The binder, a nanobody (VHH), covers a mostly helical surface of its target, a type II toxin-antitoxin system RelE/ParE family toxin from Selenomonas. Greasy side chains run along this surface, with charged ones around them.

Target sequence: MRYRLIVPAYVEAQIDACIAYIVQTLHNPDAARSVLDELVETYERLSCLPEAAPLCRDAYLRAKNYRIITLPHHHYLLIYRMEERIVYVVGFFHMRENYRDKL

Starting nanobody: QVKLQQSGGGLVQPGGSLRLSCAASESLSVLNIMGWYRQAPGNQRELVATIIGSVLPSYADSVKGRFTISRDNAKNTVYLQMNNLEPGDTAVYYCNLNLRSPFGGNQNYWGQGTQVTVSS

Predicted structure:
Amino acid sequence: MRYRLIVPAYVEAQIDACIAYIVQTLHNPDAARSVLDELVETYERLSCLPEAAPLCRDAYLRAKNYRIITLPHHHYLLIYRMEERIVYVVGFFHMRENYRDKL
Amino acid sequence: QVKLQQSGGGLVQPGGSLRLSCAASESLSVLNIMGWYRQAPGNQRELVATIIGSVLPSYADSVKGRFTISRDNAKNTVYLQMNNLEPGDTAVYYCNLNLRSPFGGNQNYWGQGTQVTVSS
Repeated sequence: MRYRLIVPAYVEAQIDACIAYIVQTLHNPDAARSVLDELVETYERLSCLPEAAPLCRDAYLRAKNYRIITLPHHHYLLIYRMEERIVYVVGFFHMRENYRDKL
Repeated sequence: QVKLQQSGGGLVQPGGSLRLSCAASESLSVLNIMGWYRQAPGNQRELVATIIGSVLPSYADSVKGRFTISRDNAKNTVYLQMNNLEPGDTAVYYCNLNLRSPFGGNQNYWGQGTQVTVSS
């Protein structure tokens, strides 16, 4: 049985802004396409086995039961939580961001 | 269950311009691929342009430099600006949405089509 995946509009905006930066500022549309392809793959993994990824190591985020999953070949990650059979994505970040302060 | 509502099209002289619109009934993910296809009588449906997110367009060689695809995520709408139209652009144009979804693989949704006729 698969989990229902919910990606809020503000997370979609985070992803879109990231893609625009890669294309328009870094001039690397191939990398942008690859990030989106890996997001599709990562969403598939979350819908099937979301409990396999670890809780966040940060004590504040861990207390919220936030989990972290990274893209296979890019320095980006998703923060998410689980509730019953639903996966709620709470953020999309670059690994170097201080995402704790943004959650 | 996504519905695609197309608008635009019509009759135009060679060298003219038209803008096609296609609104989706639901919010679109940045992961979804939207595009335009066209089909002239007796021909196979052919790809015209696609866009992923808001900034990753791709075009068929026959329309590159003349057509521009764009996407307004806030309005869940994709556009095709067609400039310098030629008689060979005459076709029924179809909006396409390819859901890259963990819930069912790649599902395709199609608009009902709009006629574009380029004639002197």

Numbering is sequential along each chain and follows no antibody scheme. All structures and binding effects here are computed, and none is measured. Each mutant is made from the running best, initially the starting nanobody, and its swaps carry forward only if it improves on that design.

## Mutant 1

The predicted effect of L56D + R100L on target engagement is a large reduction. The mutant has no reliable pose, so only the old contacts offer clues. In CDR2, L56 lies against target V23, P29, A32 and R33, a largely nonpolar patch where aspartate would be costly to bury. In CDR3, R100 forms a salt bridge with target D37, which leucine cannot do.

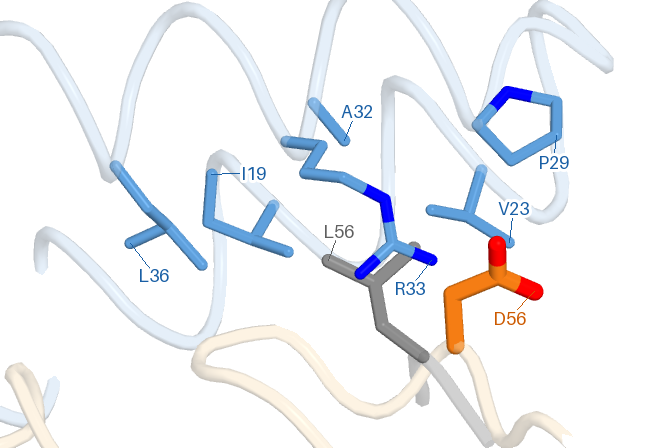
L56D laid onto the earlier pose near target V23, P29, A32 and R33, with the old side chain gray, the new one orange and target residues blue. In every panel, a dashed line is a polar contact in that particular model; a bond that most other predictions lack is treated as absent in the text.

## Mutant 2

What L31M + L56Y does to predicted binding is weaken it greatly. No dependable pose emerges. L31, in CDR1, normally nestles among target L36, L39, V40 and Y43. Methionine is greasy too, but longer and more flexible, while tyrosine at binder position 56 is much bulkier than leucine. Either change of shape could spoil the fit.

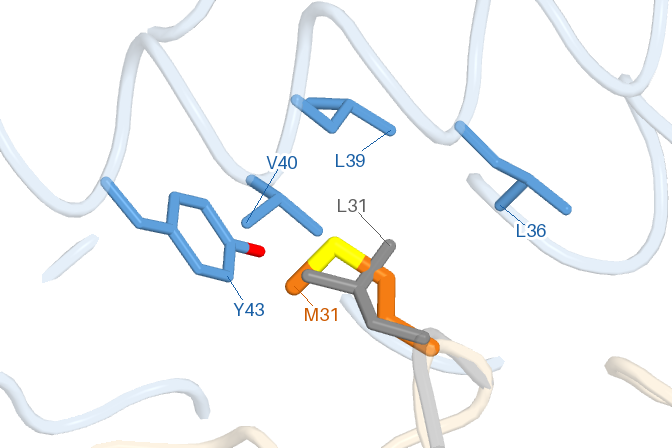
L31M with target L36, L39, V40 and Y43.

## Mutant 3

With S29R + L56M, the binder's modelled hold on the target is about unchanged. In CDR1, R29 replaces serine's hydrogen bond to target E12 with a salt bridge, and also bonds to the backbone of target V7. M56 keeps target V23, A32 and R33 but loses P29, and binder I52 slips off target L36. The gains and losses may cancel, and neither swap is kept.

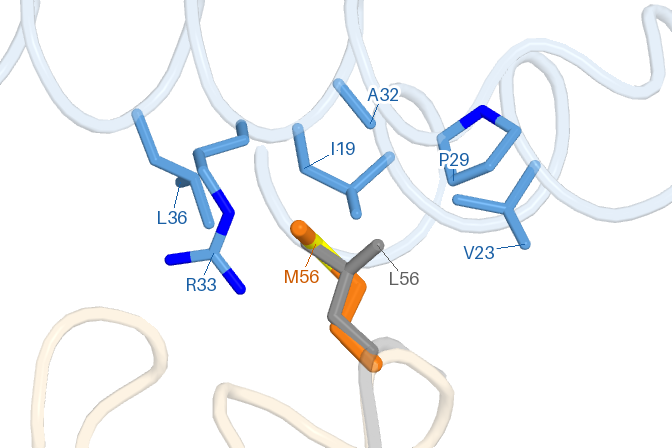
L56M with target V23, P29, A32, R33 and L36.

## Mutant 4

For S54N + V55I, computed engagement is reduced relative to the running best. In CDR2, N54 retains serine's hydrogen bond to target D16. The larger I55 still meets target I19 and V23 but trades A20 for Q24, and binder F103 picks up target Y3 and S47. Slight crowding of CDR2 is possible, though the contacts give no clear cause.

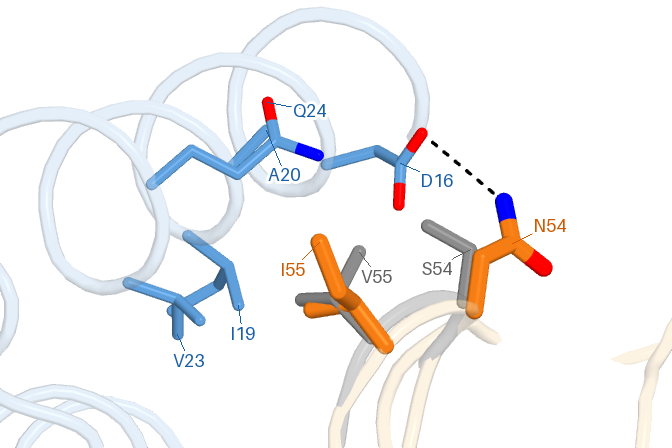
V55I + S54N with target D16, I19, A20, V23 and Q24.

## Mutant 5

L31E + R100Y is predicted to weaken binding sharply. The model cannot place this mutant with confidence. Glutamate brings a charge to the greasy site that L31 fills beside target L36, L39 and V40, and tyrosine gives up the salt bridge from R100 to target D37. Both are plausible costs.

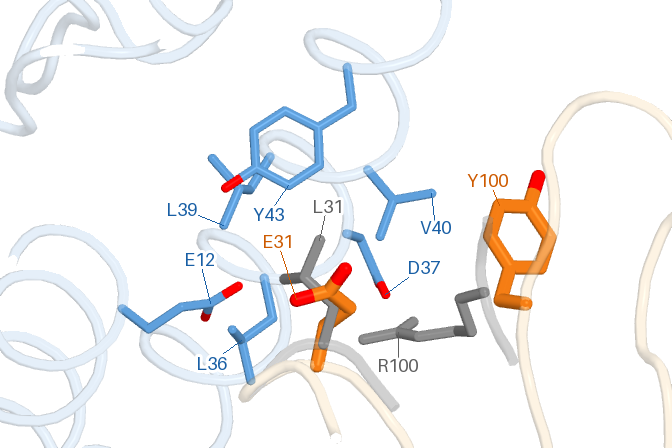
L31E + R100Y with target L36, D37, L39, V40 and Y43.

## Mutant 6

With S29R + L31G + S54N + P102L, the predicted hold loosens greatly. R29 again pairs with target E12, but G31 has no side chain to fill leucine's site, and N54 no longer holds target D16. In CDR3, L102 meets target V40 and Y43, giving up proline's contact with E44 and its backbone hydrogen bond to R2. The new salt bridge seems unable to offset so much.

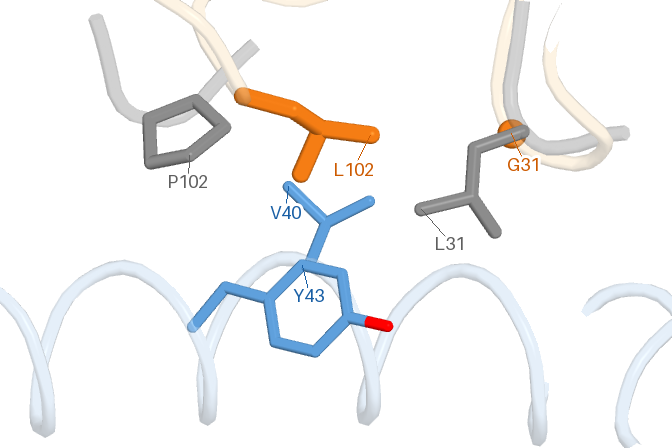
P102L + L31G near target V40 and Y43, with the old binder laid onto the new pose.

## Mutant 7

P102G + F103L leaves computed engagement comparable to the running best. G102 keeps the backbone hydrogen bond to target R2 while shedding proline's contacts with Y43 and E44. L103 only grazes target R2, E44 and S47, where phenylalanine had no lasting contact. The proline ring therefore looks dispensable, although this mutant is not carried forward.

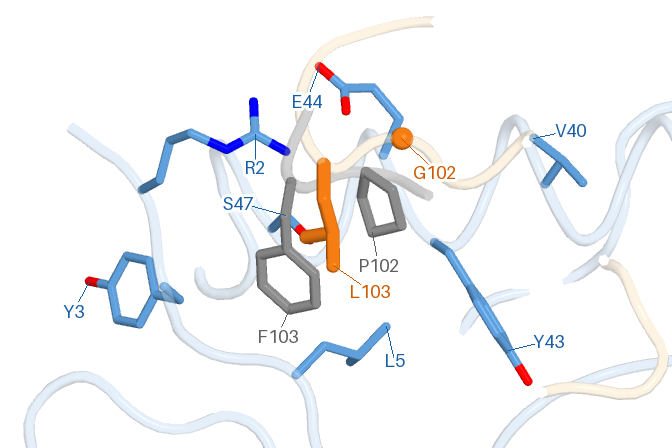
P102G + F103L with target R2, Y43, E44 and S47.

## Mutant 8

What V30R + P102E does to modelled binding is weaken it severely. The pose becomes uncertain. V30, in CDR1, sits against target I15 and D16 while its backbone bonds to E12, and a long arginine may not fit there. Glutamate at binder position 102 could also be repelled by target E44.

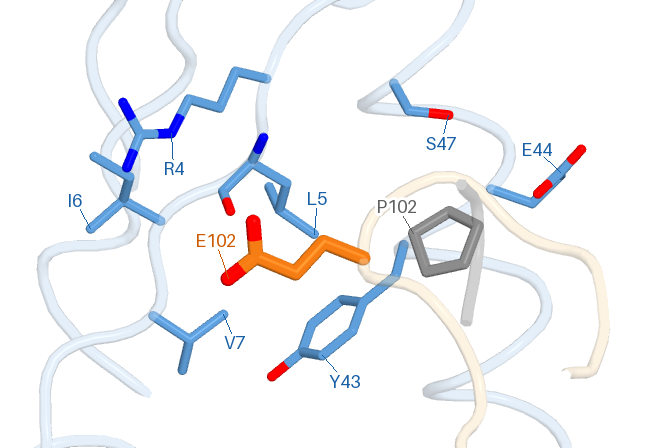
P102E laid onto the earlier pose near target Y43, E44 and S47.

## Mutant 9

With V55G + L56I, the hold is expected to loosen greatly. There is no trustworthy pose to inspect. Glycine removes the side chain that covers target I19, A20 and V23, and makes CDR2 floppier. Isoleucine keeps position 56 greasy but branches closer to the backbone. This pair alone cannot show which swap matters.

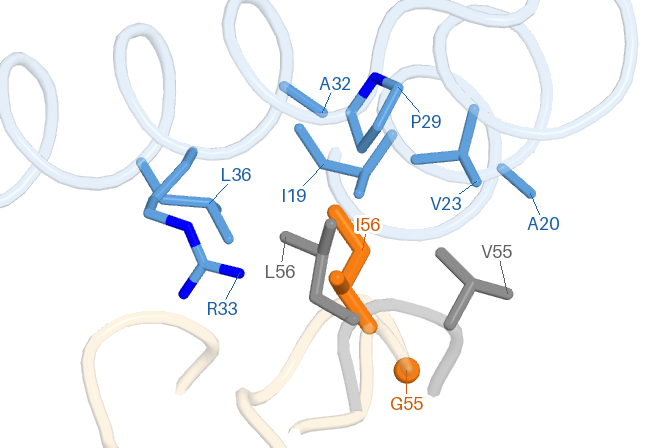
L56I + V55G laid onto the earlier pose near target I19, A20, V23 and A32.

## Mutant 10

The predicted effect of R100P + F103L is reduced engagement. P100 still touches target V40, but the salt bridge to D37 is gone, and L103 now rests against target Y43. Since F103L also appears in the roughly neutral mutant 7, suspicion falls on position 100, through either the lost charge or proline's constraint on the backbone.

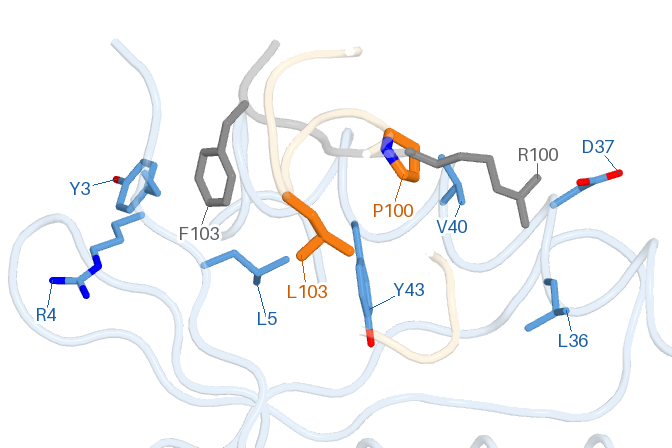
R100P + F103L with target D37, V40 and Y43.

## Mutant 11

What L28I + P102G does to predicted binding is strengthen it. The contacts do not explain why. Neither leucine nor isoleucine at CDR1 position 28 engages the target consistently, and G102 merely brushes target E44 and S47, without proline's contact with Y43 or backbone bond to R2. The loops may settle more comfortably. Both swaps enter the running best.

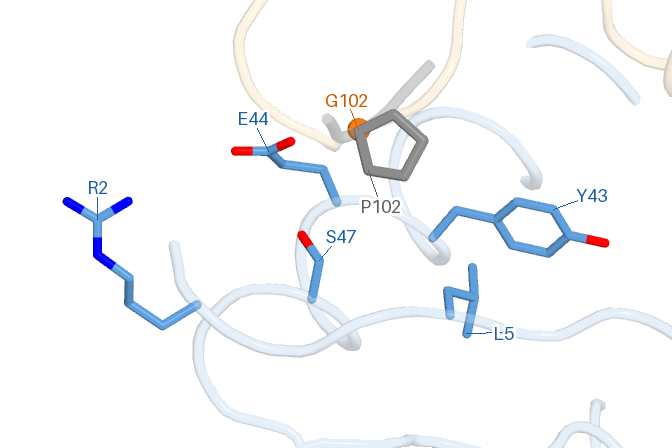
P102G with target R2, Y43, E44 and S47.

## Mutant 12

With S29N + F103S, the computed hold loosens markedly. N29 only skims target E12, losing serine's hydrogen bond. Position 103 trades a faint touch on target E44 for one on R2, and binder L56 gains target I19. The missing hydrogen bond is the clearest loss, but removing the aromatic ring could also alter CDR3.

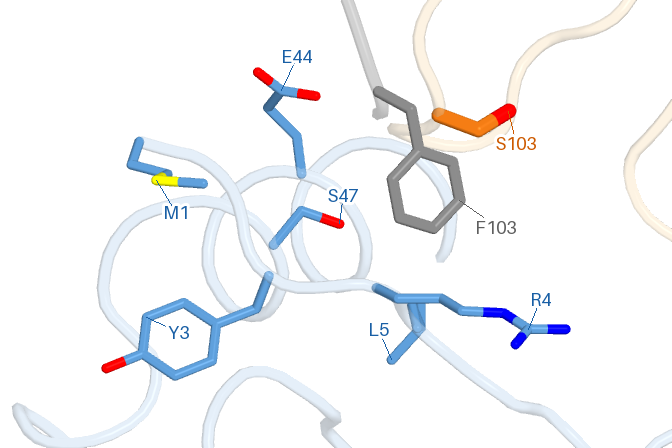
F103S with target Y3, R4, E44 and S47.

## Mutant 13

For G53R + V55P, predicted engagement falls far below the running best. In CDR2, where glycine hardly reached target D16, R53 forms salt bridges to E12 and D16, bonds to the E12 backbone and touches L36. Binder L56 also gains target L36. However, P55 largely lets go of target I19 and V23, binder S29 loses its bond to E12, and binder V30 loses D16. Attractive new contacts apparently come at the expense of the existing fit.

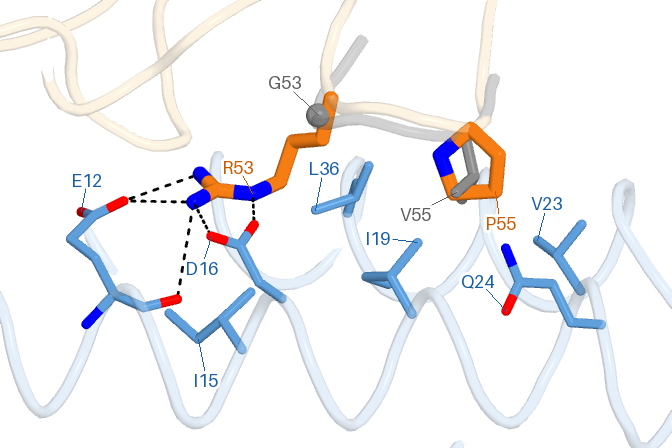
V55P + G53R with target E12, D16, I19, V23 and L36.

## Mutant 14

S54G + L56G + R100I + F103L is predicted to weaken binding drastically. No convincing pose is found. The swaps remove the hydroxyl that bonds to target D16, the leucine covering target V23, P29 and A32, and the charge paired with target D37. F103 only glances off target E44, so the other losses probably matter more.

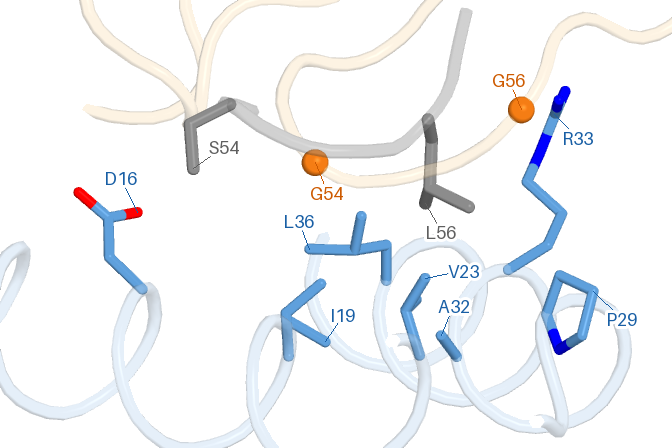
L56G + S54G with target D16, V23, P29 and A32.

## Mutant 15

With V30L + G102R, the modelled hold loosens. L30 keeps valine's backbone bond to target E12 and its contacts with I15 and D16, and now leans on E12 as well. R102 touches target E44 only lightly, with no salt bridge, whereas glycine brushed both E44 and S47. Extra bulk may be unwelcome at either position, but the contacts do not settle it.

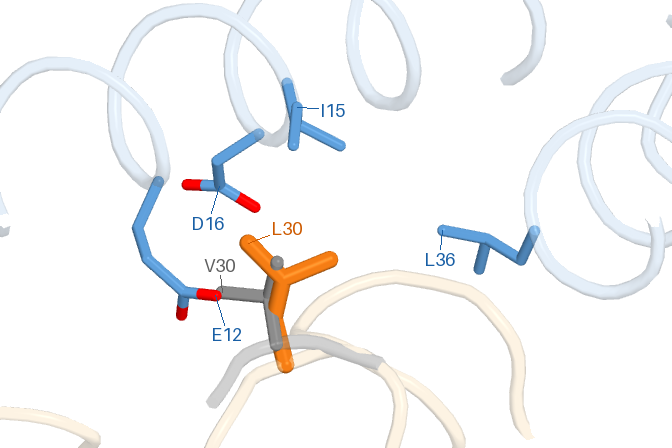
V30L with target E12, I15, D16 and L36.

## Mutant 16

The computed effect of I52L + L56I + F103R + G105R is improved engagement. In CDR2, L52 keeps target L36 and adds R33, while I56 keeps V23 and A32 and exchanges P29 for R33. In CDR3, R103 trades a light touch on target E44 for one on R4, and R105 forms a salt bridge to E44 where glycine made no lasting contact.

Closer packing and the new charge pair could both contribute, and all four swaps join the running best. Isoleucine is evidently acceptable at position 56 here, which points toward V55G as the problem in mutant 9.

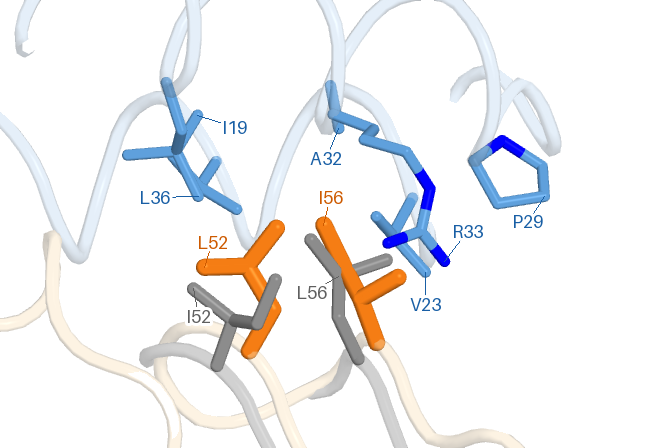
L56I + I52L with target V23, P29, A32, R33 and L36.

## Mutant 17

What V55G + I56D does to predicted binding is weaken it greatly. The binder cannot be placed reliably. V55 covers target I19 and V23, and I56 covers V23, A32 and R33. Stripping one side chain and charging the other probably undoes this greasy contact, echoing mutants 1 and 9.

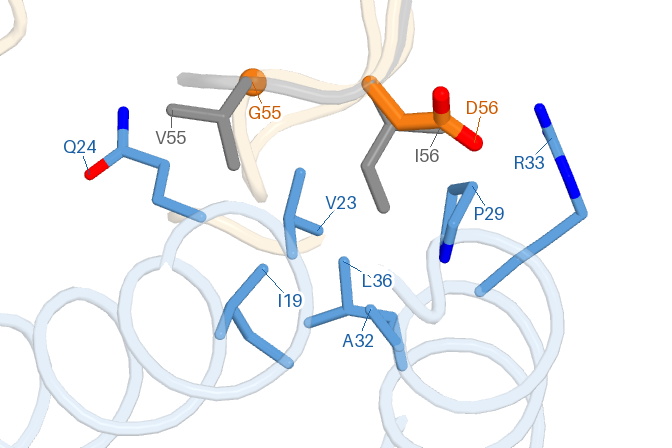
I56D + V55G laid onto the earlier pose near target I19, V23, A32 and R33.

## Mutant 18

With M34L + S101F, the predicted hold tightens. In CDR3, F101 rests against target Y43, which serine scarcely reached, and an aromatic ring suits that broad side chain. Binder L31 also gains target I15, and the backbone of binder G102 bonds to target E44. Position 34 in CDR1 stays out of the interface before and after, though it could act indirectly. Both swaps are carried forward.

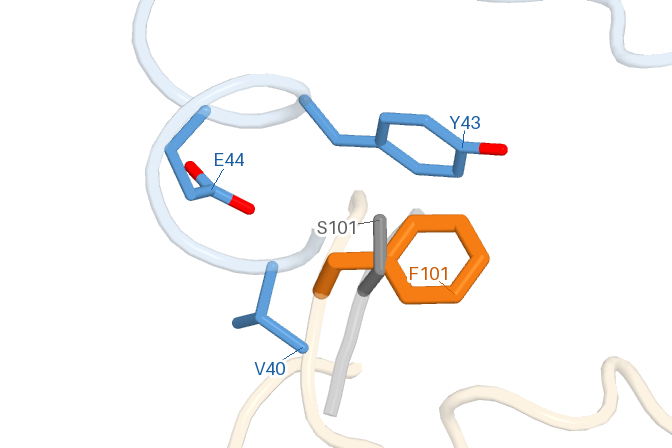
S101F with target V40, Y43 and E44.

## Mutant 19

For L52I + I56L + F101S + G102P, modelled engagement is reduced relative to the running best. All four restore starting residues. I52 loses target R33, L56 trades R33 for P29, and S101 leaves Y43, just grazing V40. P102 touches target V40, E41 and E44 but lacks glycine's backbone bond, and binder L31 loses target I15. Binder S54 gains a backbone bond to target D16 and V55 regains A20, apparently too little to compensate.

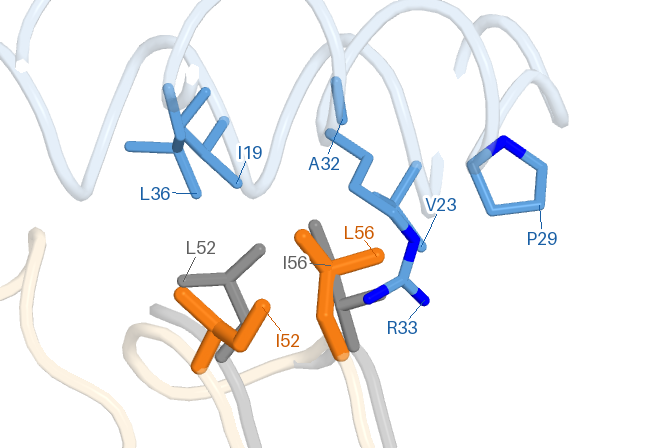
I56L + L52I with target I19, V23, P29, A32, R33 and L36.

## What the target wants

The best design overall is mutant 18, which carries L28I + M34L + I52L + L56I + S101F + P102G + F103R + G105R. It is predicted to bind far better than the starting nanobody, and its interface is modelled with confidence.

Final nanobody: QVKLQQSGGGLVQPGGSLRLSCAASESISVLNILGWYRQAPGNQRELVATILGSVIPSYADSVKGRFTISRDNAKNTVYLQMNNLEPGDTAVYYCNLNLRFGRGRNQNYWGQGTQVTVSS

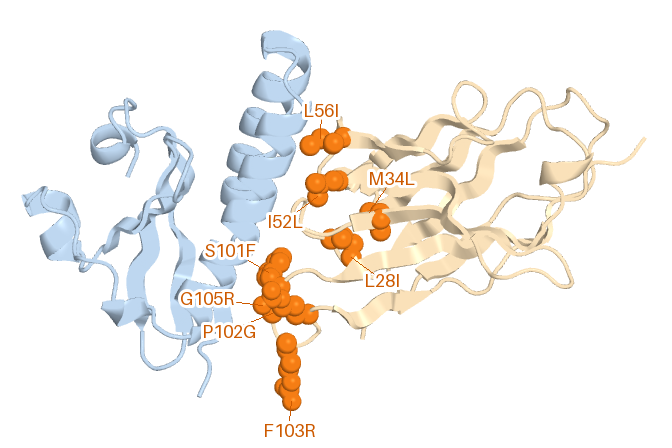
The final complex, with the target pale blue, the binder pale orange and side chains that differ from the start as orange spheres.

The predictions favor a core of compact, greasy side chains. Binder V30 and L31 cover target I15 and the patch formed by L36, L39, V40 and Y43, while binder L52, V55 and I56 cover target I19, V23, A32, R33 and L36. An aromatic residue at binder position 101 suits target Y43, with a small glycine next to it at 102.

Around this core, they favor partners for the target's acidic residues. Binder S29 and the V30 backbone bond to E12, S54 and framework N73 bond to D16, R100 pairs with D37, and R105 pairs with E44.

Because the swaps come in groups, single-position lessons remain inferences. Still, the predictions argue against acidic residues or glycine at binder positions 31 and 56, glycine or proline at 55, and giving up the arginine at 100. They favor a new salt bridge only where the surrounding packing and hydrogen bonds survive.